# Mutating an antibody against a HicA family toxin

The target was a HicA family toxin from a type II toxin-antitoxin system of the Patescibacteria group, possibly a single domain of the protein. Its binding site spanned a loop, adjoining strands and a neighboring helical surface.

Target sequence: MGGYFRNWQDKNIIKFLEENNFTHISTHGDDCIYYNKELNTTVKVTSPQKSTPVRTMLNIVRCSGISRKEWLKFRNKGFKQS

The binder was an antibody Fv, with its heavy chain (HC) and light chain (LC) each numbered sequentially.

Starting design: VH: QVQLQESGPGLVKPSETLSLTCTVSGGSISSSGYFWGWIRQPPGKGLEWIGSITYRGRTQYNPSLKSRVTISVDTSKNQFSLKMNSMTAADTAVYYCARIKVRGSWDGYLPPSRYIDYWGQGTLVTVSS VL: QSALTQPPSVSGAPGQRVAISCTGSSANIGEGNSVHWYQQLPRTAPKLLIYGNSNRPSGVPDRFSGSQSGTSASLVITGLQPEDEADYFCQSSDAFSYYLVFGTGTKVTVL

Computed backbone of the complex, before any changes:
């Protein structure tokens, strides 16, 4: 179900990525590129974006190399510390 | 260039714990973009992924085995290990260690590929009373 | 977790073409989620044959080719040689858990 990935803001996504050792490496227009060295994974985040489309959010999860379970744990704690 | 070699006992009694170690040579276990994994193959049957670990200790486990599997890494020895509790005859298999390469797109457009670029030789583990 | 489905066996005469299918679901094949192939010669460890749907590592002959469409992939061997007699496994990952998922395996017999 994609319902758990509704209402993600760019700031929520970025906070999760930074807590999981992603760093910002470049920006191309509205697209901010984040990289995790350990996993060798890259995520594109559109910013500003107050409401990320669910399909985009699912693609962010797939690209991150961080499991759906960890993403949802962060959401369930109100987008705060994982 | 990179070589992986399994070591450990070939015979395990039922209910006991299997302990295997994989030694990596010709490369560093501390390389980014790799998982270090365990795969098994019962005689005459297919391949089953057991689990994987990064050099920083991030683990992933097959859900069907997770309750009895622990994978660990020792970067100072360039090794990673498998422990599997409560062995039964159904666990008789050749056990392989493997290097799993992670390849994402540089722009974050495609999900990462995860595939095995080097396999160990394999070690037969028999569970017998 | 579900295995990817492969035919149990295929066969061909030397010089002929064989194809091996690998069927999954949207959770593990397609939309950027790629398929990899391994060759396992008798009594040996598997070796990487194709990665990222269609790329051959150095040393793999060009008679081996891979493709992916929808939720399926295919390995094609042209100019079949006696040494190609082996088991072939496809592999992908689960899209959200990243578990490795292997195919059921296909035995190629050279007649």
């Amino acid at each position: 179900m994609g319902g758990y990935f509704r209402n993600w803001q760019d700031k929520n996504i970025i906070k999760f990525l930074e807590e999981n050792n992603f760093t910002h490496i470049s920006t191309h227009g509205d697209d901010c590129i984040y990289y995790n060295k350990e996993l060798n994974t890259t995520v594109k985040v559109t910013s500003p974006q107050k409401s990320t489309p669910v399909r985009t959010m699912l693609n962010i999860v797939r690209c991150s190399g961080i499991s759906r379970k960890e993403w949802l744990k962060f959401r369930n704690k109100g987008f705060k510390q994982s | 260039q990179v070589q992986l070699q399994e070591s450990g006992p070939g015979l395990v009694k039922p209910s006991e714990t299997l302990s295997l170690t994989c030694t990596v040579s010709g490369g560093s276990i501390s390389s980014s973009g790799y998982f270090w994994g365990w795969i098994r193959q019962p005689p005459g049957k297919g391949l089953e992924w057991i689990g994987s670990i990064t050099y920083r200790g991030r683990t992933q486990y097959n859900p069907s085995l997770k309750s009895r599997v622990t994978i660990s890494v020792d970067t100072s020895k360039n090794q990673f290990s498998l422990k599997m509790n409560s062995m039964t005859a159904a666990d008789t298999a050749v056990y392989y260690c493997a290097r799993i390469k992670v390849r994402g797109s540089w722009d974050g457009y495609l999900p990462p590929s995860r595939y095995i670029d080097y396999w160990g030789q394999g070690t037969l583990v028999t569970v017998s009373s | 977790q579900s295995a990817l489905t492969q035919p149990p066996s295929v066969s061909g005469a030397p010089g002929q073409r064989v194809a091996i299918s690998c069927t999954g679901s949207s959770a593990n094949i397609g939309e950027g989620n790629s398929v990899h192939w391994y060759q396992q010669l008798p009594r040996t460890a598997p070796k990487l044959l194709i990665y990222g749907n269609s790329n051959r590592p150095s040393g793999v002959p060009d008679r081996f080719s891979g493709s992916q469409s929808g939720t399926s992939a295919s390995l094609v061997i042209t100019g079949l040689q006696p040494e190609d007699e082996a088991d072939y496994f496809c592999q992908s990952s689960d899209a959200f858990s990243y578990y490795l998922v292997f195919g059921t395996g296909t035995k190629v017999t050279v007649l």

All structures and outcomes here were computed by a predictive model, and none was confirmed by experiment. Each mutant was made from, and compared with, the incumbent, the best design up to that point.

## 1. HC R103G

HC Arg103, in CDR-H3, only grazed target Asn40. R103G was predicted to be highly unfavorable for binding. The mutant had no reliable pose. So faint a contact does not explain this, though glycine may have made the loop too flexible.

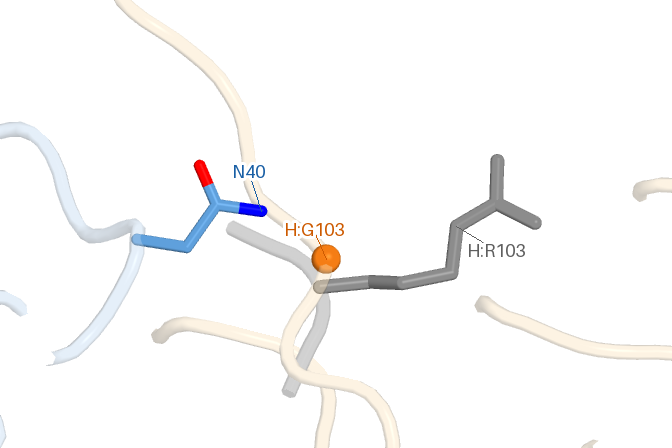
HC R103G near target Asn40, with the old side chain gray, the new residue orange and the target blue. Only one of the repeated predictions is pictured each time, with dashes for its possible hydrogen bonds; some don't hold up in repeat predictions, and the text doesn't count them.

## 2. HC G33S

HC Gly33, in CDR-H1, shared a backbone-to-backbone hydrogen bond with target Glu38. With G33S applied, predicted binding was sharply reduced. No trustworthy pose emerged, perhaps because the closely paired backbones left no room for a side chain.

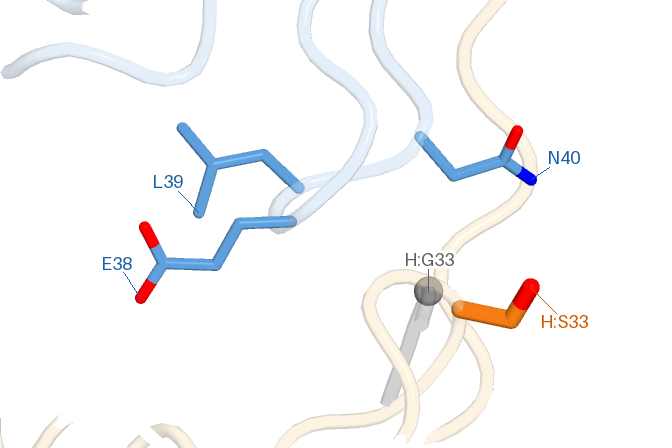
HC G33S overlaid on the incumbent's pose, with target Glu38, Leu39 and Asn40.

## 3. HC L110Y

HC Leu110, in CDR-H3, brushed target Cys63. When the binder took on L110Y, its modelled engagement was essentially preserved, and the incumbent stayed. Tyrosine met Cys63 just as lightly, so its ring apparently found nothing more to grip.

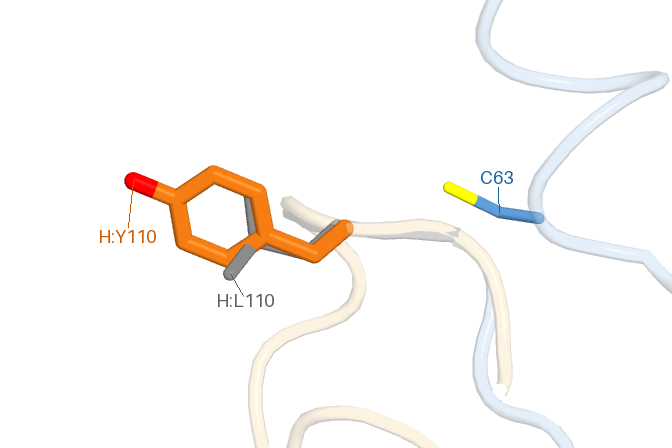
HC L110Y beside target Cys63.

## 4. HC G108K

HC Gly108, in CDR-H3, lay in faint contact with target Thr42, Val43, Lys44, Asn59 and Cys63. Introducing G108K brought a steep decline in computed binding. The mutant could not be placed with confidence; a positive charge near target Lys44 may have been repelled.

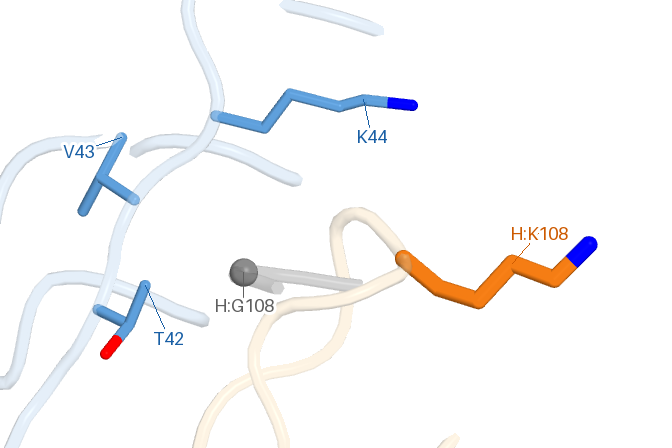
HC G108K overlaid on the incumbent's pose, with target Thr42, Val43 and Lys44.

## 5. HC D107R

HC Asp107, in CDR-H3, skimmed target Ile33, Thr42 and Lys44. Versus the incumbent, D107R was predicted to be a far weaker binder. Its pose was uncertain. Reversing the charge near Lys44, or adding bulk, could have been responsible.

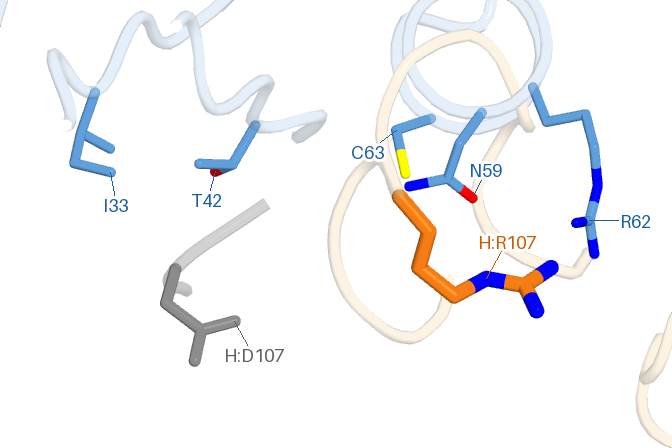
HC D107R overlaid on the incumbent's pose, with target Ile33, Thr42, Asn59, Arg62 and Cys63.

## 6. HC R58N

HC Arg58, in CDR-H2, formed a salt bridge with target Glu70. R58N was computed to be very unfavorable for binding. No dependable pose remained, plausibly because short, neutral asparagine could replace neither arginine's reach nor its charge.

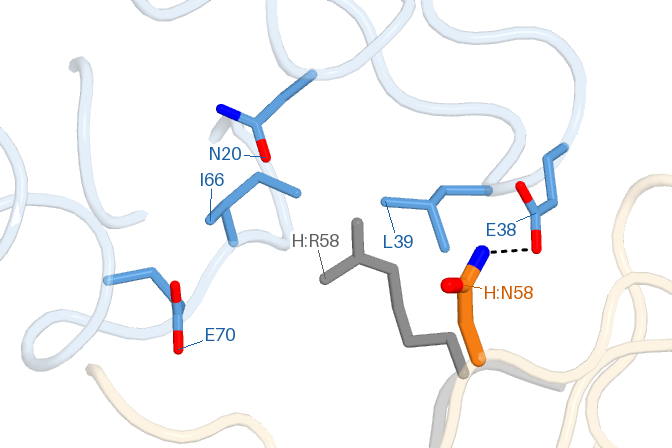
HC R58N with target Asn20, Glu38, Leu39, Ile66 and Glu70.

## 7. HC F35Y

HC Phe35, in CDR-H1, rested against target Leu39. With F35Y applied, expected binding was greatly reduced. The pose became unreliable. Tyrosine adds only a hydroxyl, which suggests that this hydrophobic contact lacked either room or a partner for a polar group.

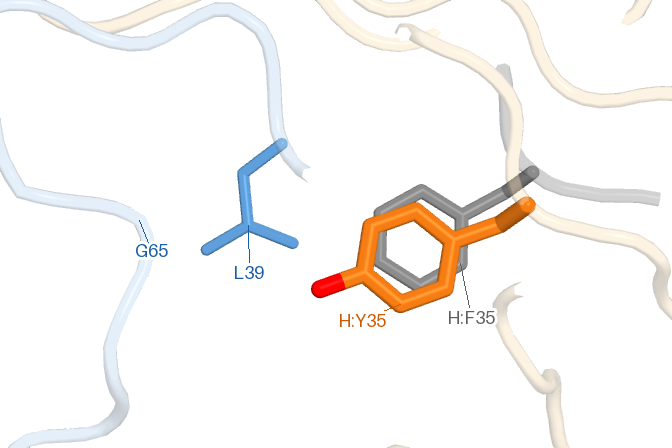
HC F35Y with target Leu39 and Gly65.

## 8. HC D107Y

This mutation put tyrosine in place of HC Asp107, at the fringe of target Ile33, Thr42 and Lys44. Once the binder took on D107Y, its predicted engagement was severely impaired. No convincing pose was found. Both arginine and tyrosine added bulk and removed a negative charge, so either property may have mattered.

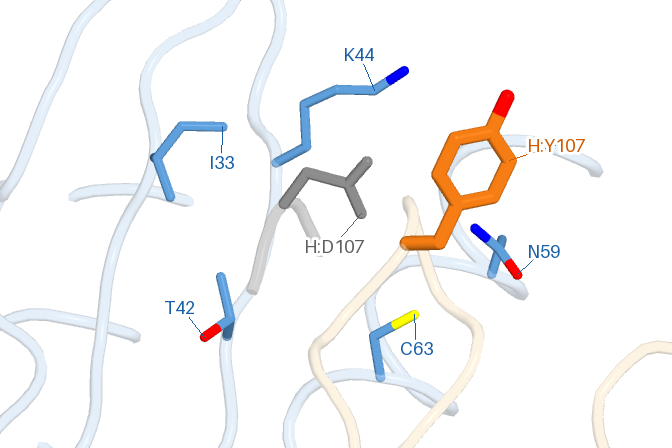
HC D107Y overlaid on the incumbent's pose, with target Ile33, Thr42, Lys44, Asn59 and Cys63.

## 9. LC A95I

LC Ala95, in CDR-L3, made glancing contact with target Arg62. Introducing A95I gave a large decline in modelled binding. The mutant's placement was unresolved; branched isoleucine may have crowded the loop against the target helix.

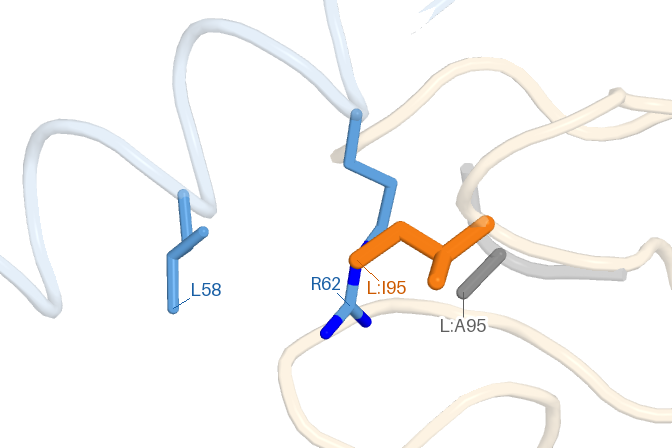
LC A95I with target Leu58 and Arg62.

## 10. HC S105H

HC Ser105, in CDR-H3, hydrogen-bonded through its backbone to target Thr42. Versus the incumbent, S105H was predicted to bind about equally well, and it was not kept. Histidine merely grazed Thr42. The HC Tyr109 backbone gained a hydrogen bond to target Asn59, while HC Arg114 lost one to the backbone of target Gly65, so the changes may have offset each other.

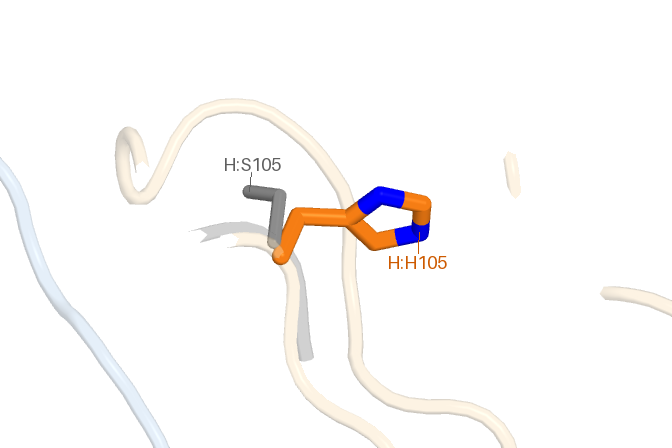
Close-up of HC S105H.

## 11. HC G108F

Phenylalanine replaced HC Gly108, which had only brushed target Thr42, Val43, Lys44, Asn59 and Cys63. G108F was predicted to be favorable for binding, and this mutant became the incumbent.

The ring packed against target Ile33, Thr42, Val43 and Lys44. Elsewhere, HC Arg56 gained a salt bridge with target Glu38 and the HC Tyr109 backbone bonded to target Arg62, while HC Arg114 lost its bond to target Gly65. There was apparently space over the strands, and a neutral ring could cover their nonpolar atoms without the charge that lysine had brought.

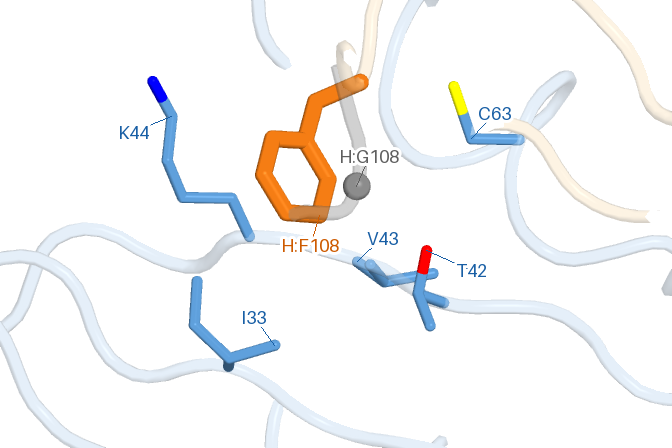
HC G108F with target Ile33, Thr42, Val43, Lys44 and Cys63.

## 12. HC R56H

HC Arg56, in CDR-H2, now both leaned on target Glu38 and formed a salt bridge with it. With R56H applied, computed binding was reduced. Histidine kept the packing but not the bridge, probably because it is shorter and mostly uncharged. Also lost were HC Tyr55's contact with Glu38 and the backbone hydrogen bond between HC Gly104 and target Asn40.

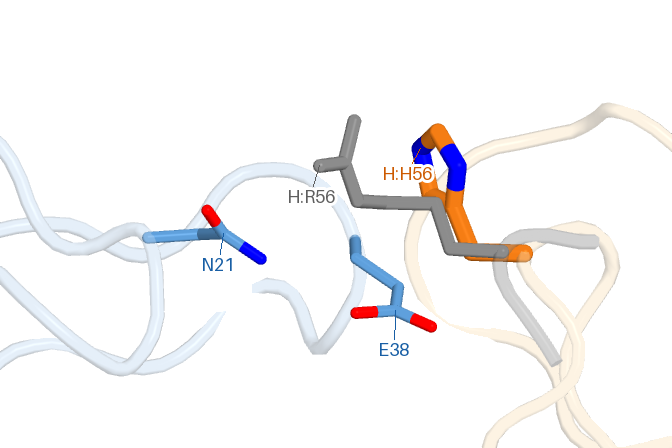
HC R56H with target Asn21 and Glu38.

## 13. HC V102W

HC Val102, in CDR-H3, made a backbone hydrogen bond to target Asn40. When the binder took on V102W, its expected engagement was badly impaired.

Tryptophan lay against target Leu39, Thr41 and Gly65, HC Ser32 gained a bond to the target Lys37 backbone, and HC Pro112 reached target Arg62. However, HC residues 102 and 104 lost their bonds to Asn40, and HC Phe108 lost its packing against target Ile33 and Thr42. The large ring likely pried the loop off the strands, costing more than its new contacts returned.

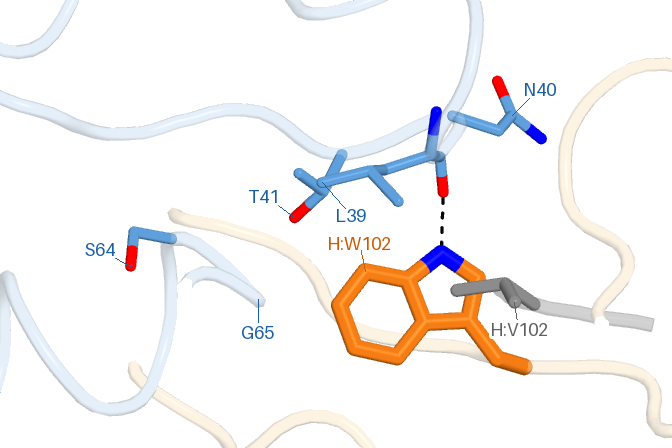
HC V102W with target Leu39, Asn40, Thr41, Ser64 and Gly65.

## 14. LC F96W

LC Phe96, in CDR-L3, sat against target Val61, Arg62 and Arg68, and its backbone bonded to that of Arg68. Introducing F96W yielded an improvement in predicted binding, and it joined HC G108F in the incumbent. Tryptophan kept those contacts and added target Leu58, so the broader ring presumably covered more of the helical surface.

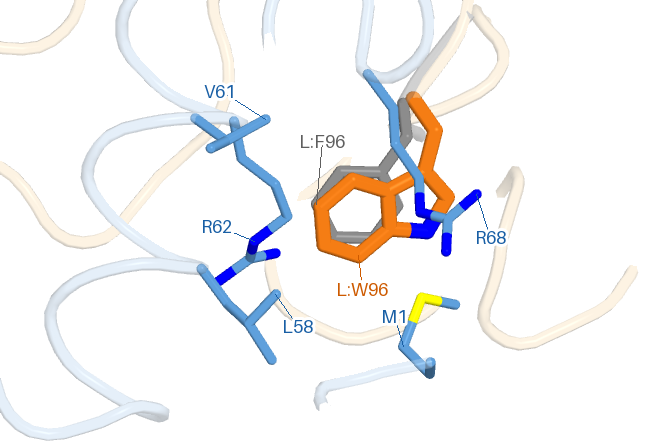
LC F96W with target Met1, Leu58, Val61, Arg62 and Arg68.

## 15. LC Y98H

LC Tyr98, in CDR-L3, hydrogen-bonded to the backbone of target Val61, Arg62 and Gly65 and lay against Gly65, Ile66 and Ser67. Versus the incumbent, Y98H was modelled as the stronger binder, and it was carried forward.

Histidine retained only the packing with Gly65 and Ile66, while the salt bridge to target Glu38 passed from HC Arg56 to HC Arg58. These contacts do not readily explain the gain, although a smaller ring may have let the interface settle differently.

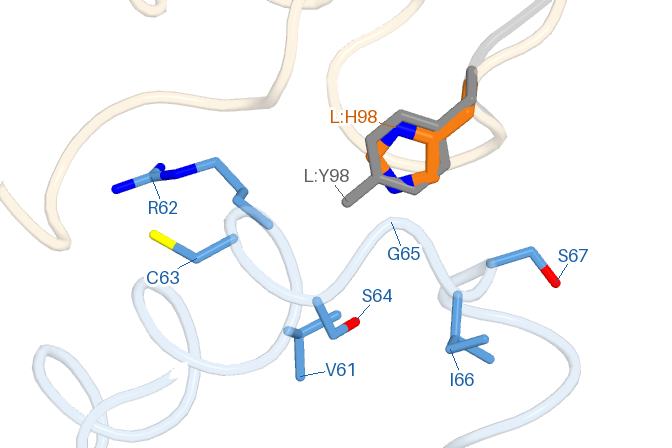
LC Y98H with the target stretch from Val61 to Ser67.

## 16. HC S105G

The HC Ser105 backbone still bonded to target Thr42. S105G was predicted to be roughly neutral for binding and was not adopted. Glycine kept only a light touch on Thr42. As with histidine, the bond appeared dispensable.

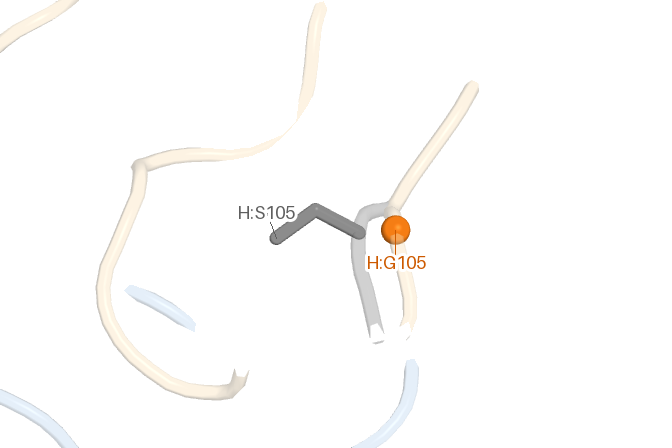
Close-up of HC S105G.

## 17. HC L110I

HC Leu110 remained in marginal contact with target Cys63. With L110I applied, computed binding was about maintained, and the incumbent stood. Isoleucine touched Cys63 just as faintly, and LC His98 lost its packing against target Ile66. HC position 110 seemed to contribute little directly.

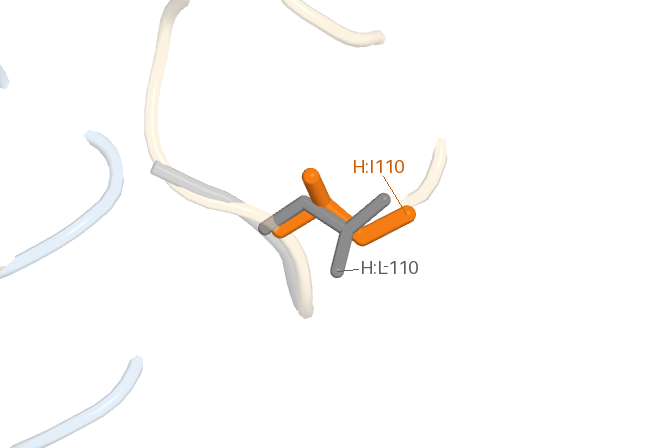
Close-up of HC L110I.

## The final design and what the target favored

The best design combined HC G108F, LC F96W and LC Y98H. It was predicted to bind far better than the start, with a confidently modelled interface.

Final design: VH: QVQLQESGPGLVKPSETLSLTCTVSGGSISSSGYFWGWIRQPPGKGLEWIGSITYRGRTQYNPSLKSRVTISVDTSKNQFSLKMNSMTAADTAVYYCARIKVRGSWDFYLPPSRYIDYWGQGTLVTVSS VL: QSALTQPPSVSGAPGQRVAISCTGSSANIGEGNSVHWYQQLPRTAPKLLIYGNSNRPSGVPDRFSGSQSGTSASLVITGLQPEDEADYFCQSSDAWSHYLVFGTGTKVTVL

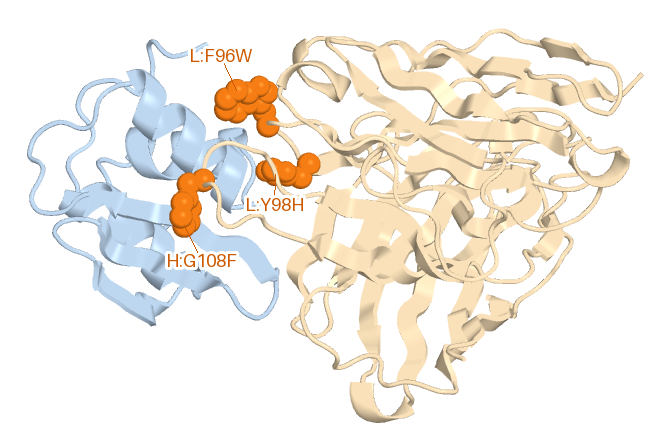
The whole final complex, with the target pale blue, the binder pale orange and the side chains that differ from the start as orange spheres.

The predictions favored aromatic rings on two target surfaces: phenylalanine at HC 108 over the strands around Ile33 and Val43, and tryptophan at LC 96 over Leu58, Val61, Arg62 and Arg68. At LC 98, beside target Gly65 and Ile66, they preferred histidine to tyrosine despite the lost hydrogen bonds.

They also favored arginines at HC 56 and 58 facing the acidic patch of target Glu38 and Glu70, and phenylalanine at HC 35 against target Leu39. Glycine at HC 33 and compact valine at HC 102 suited the backbone bonds to target Glu38 and Asn40. HC Arg103, HC Asp107 and LC Ala95 were worth keeping despite their slight initial contacts, whereas HC 105 and 110 tolerated the mutations tried.

The changes to avoid, by these predictions, were positive charge near target Lys44, loss of the arginines facing the acidic patch, and extra bulk where the binder already approached closely.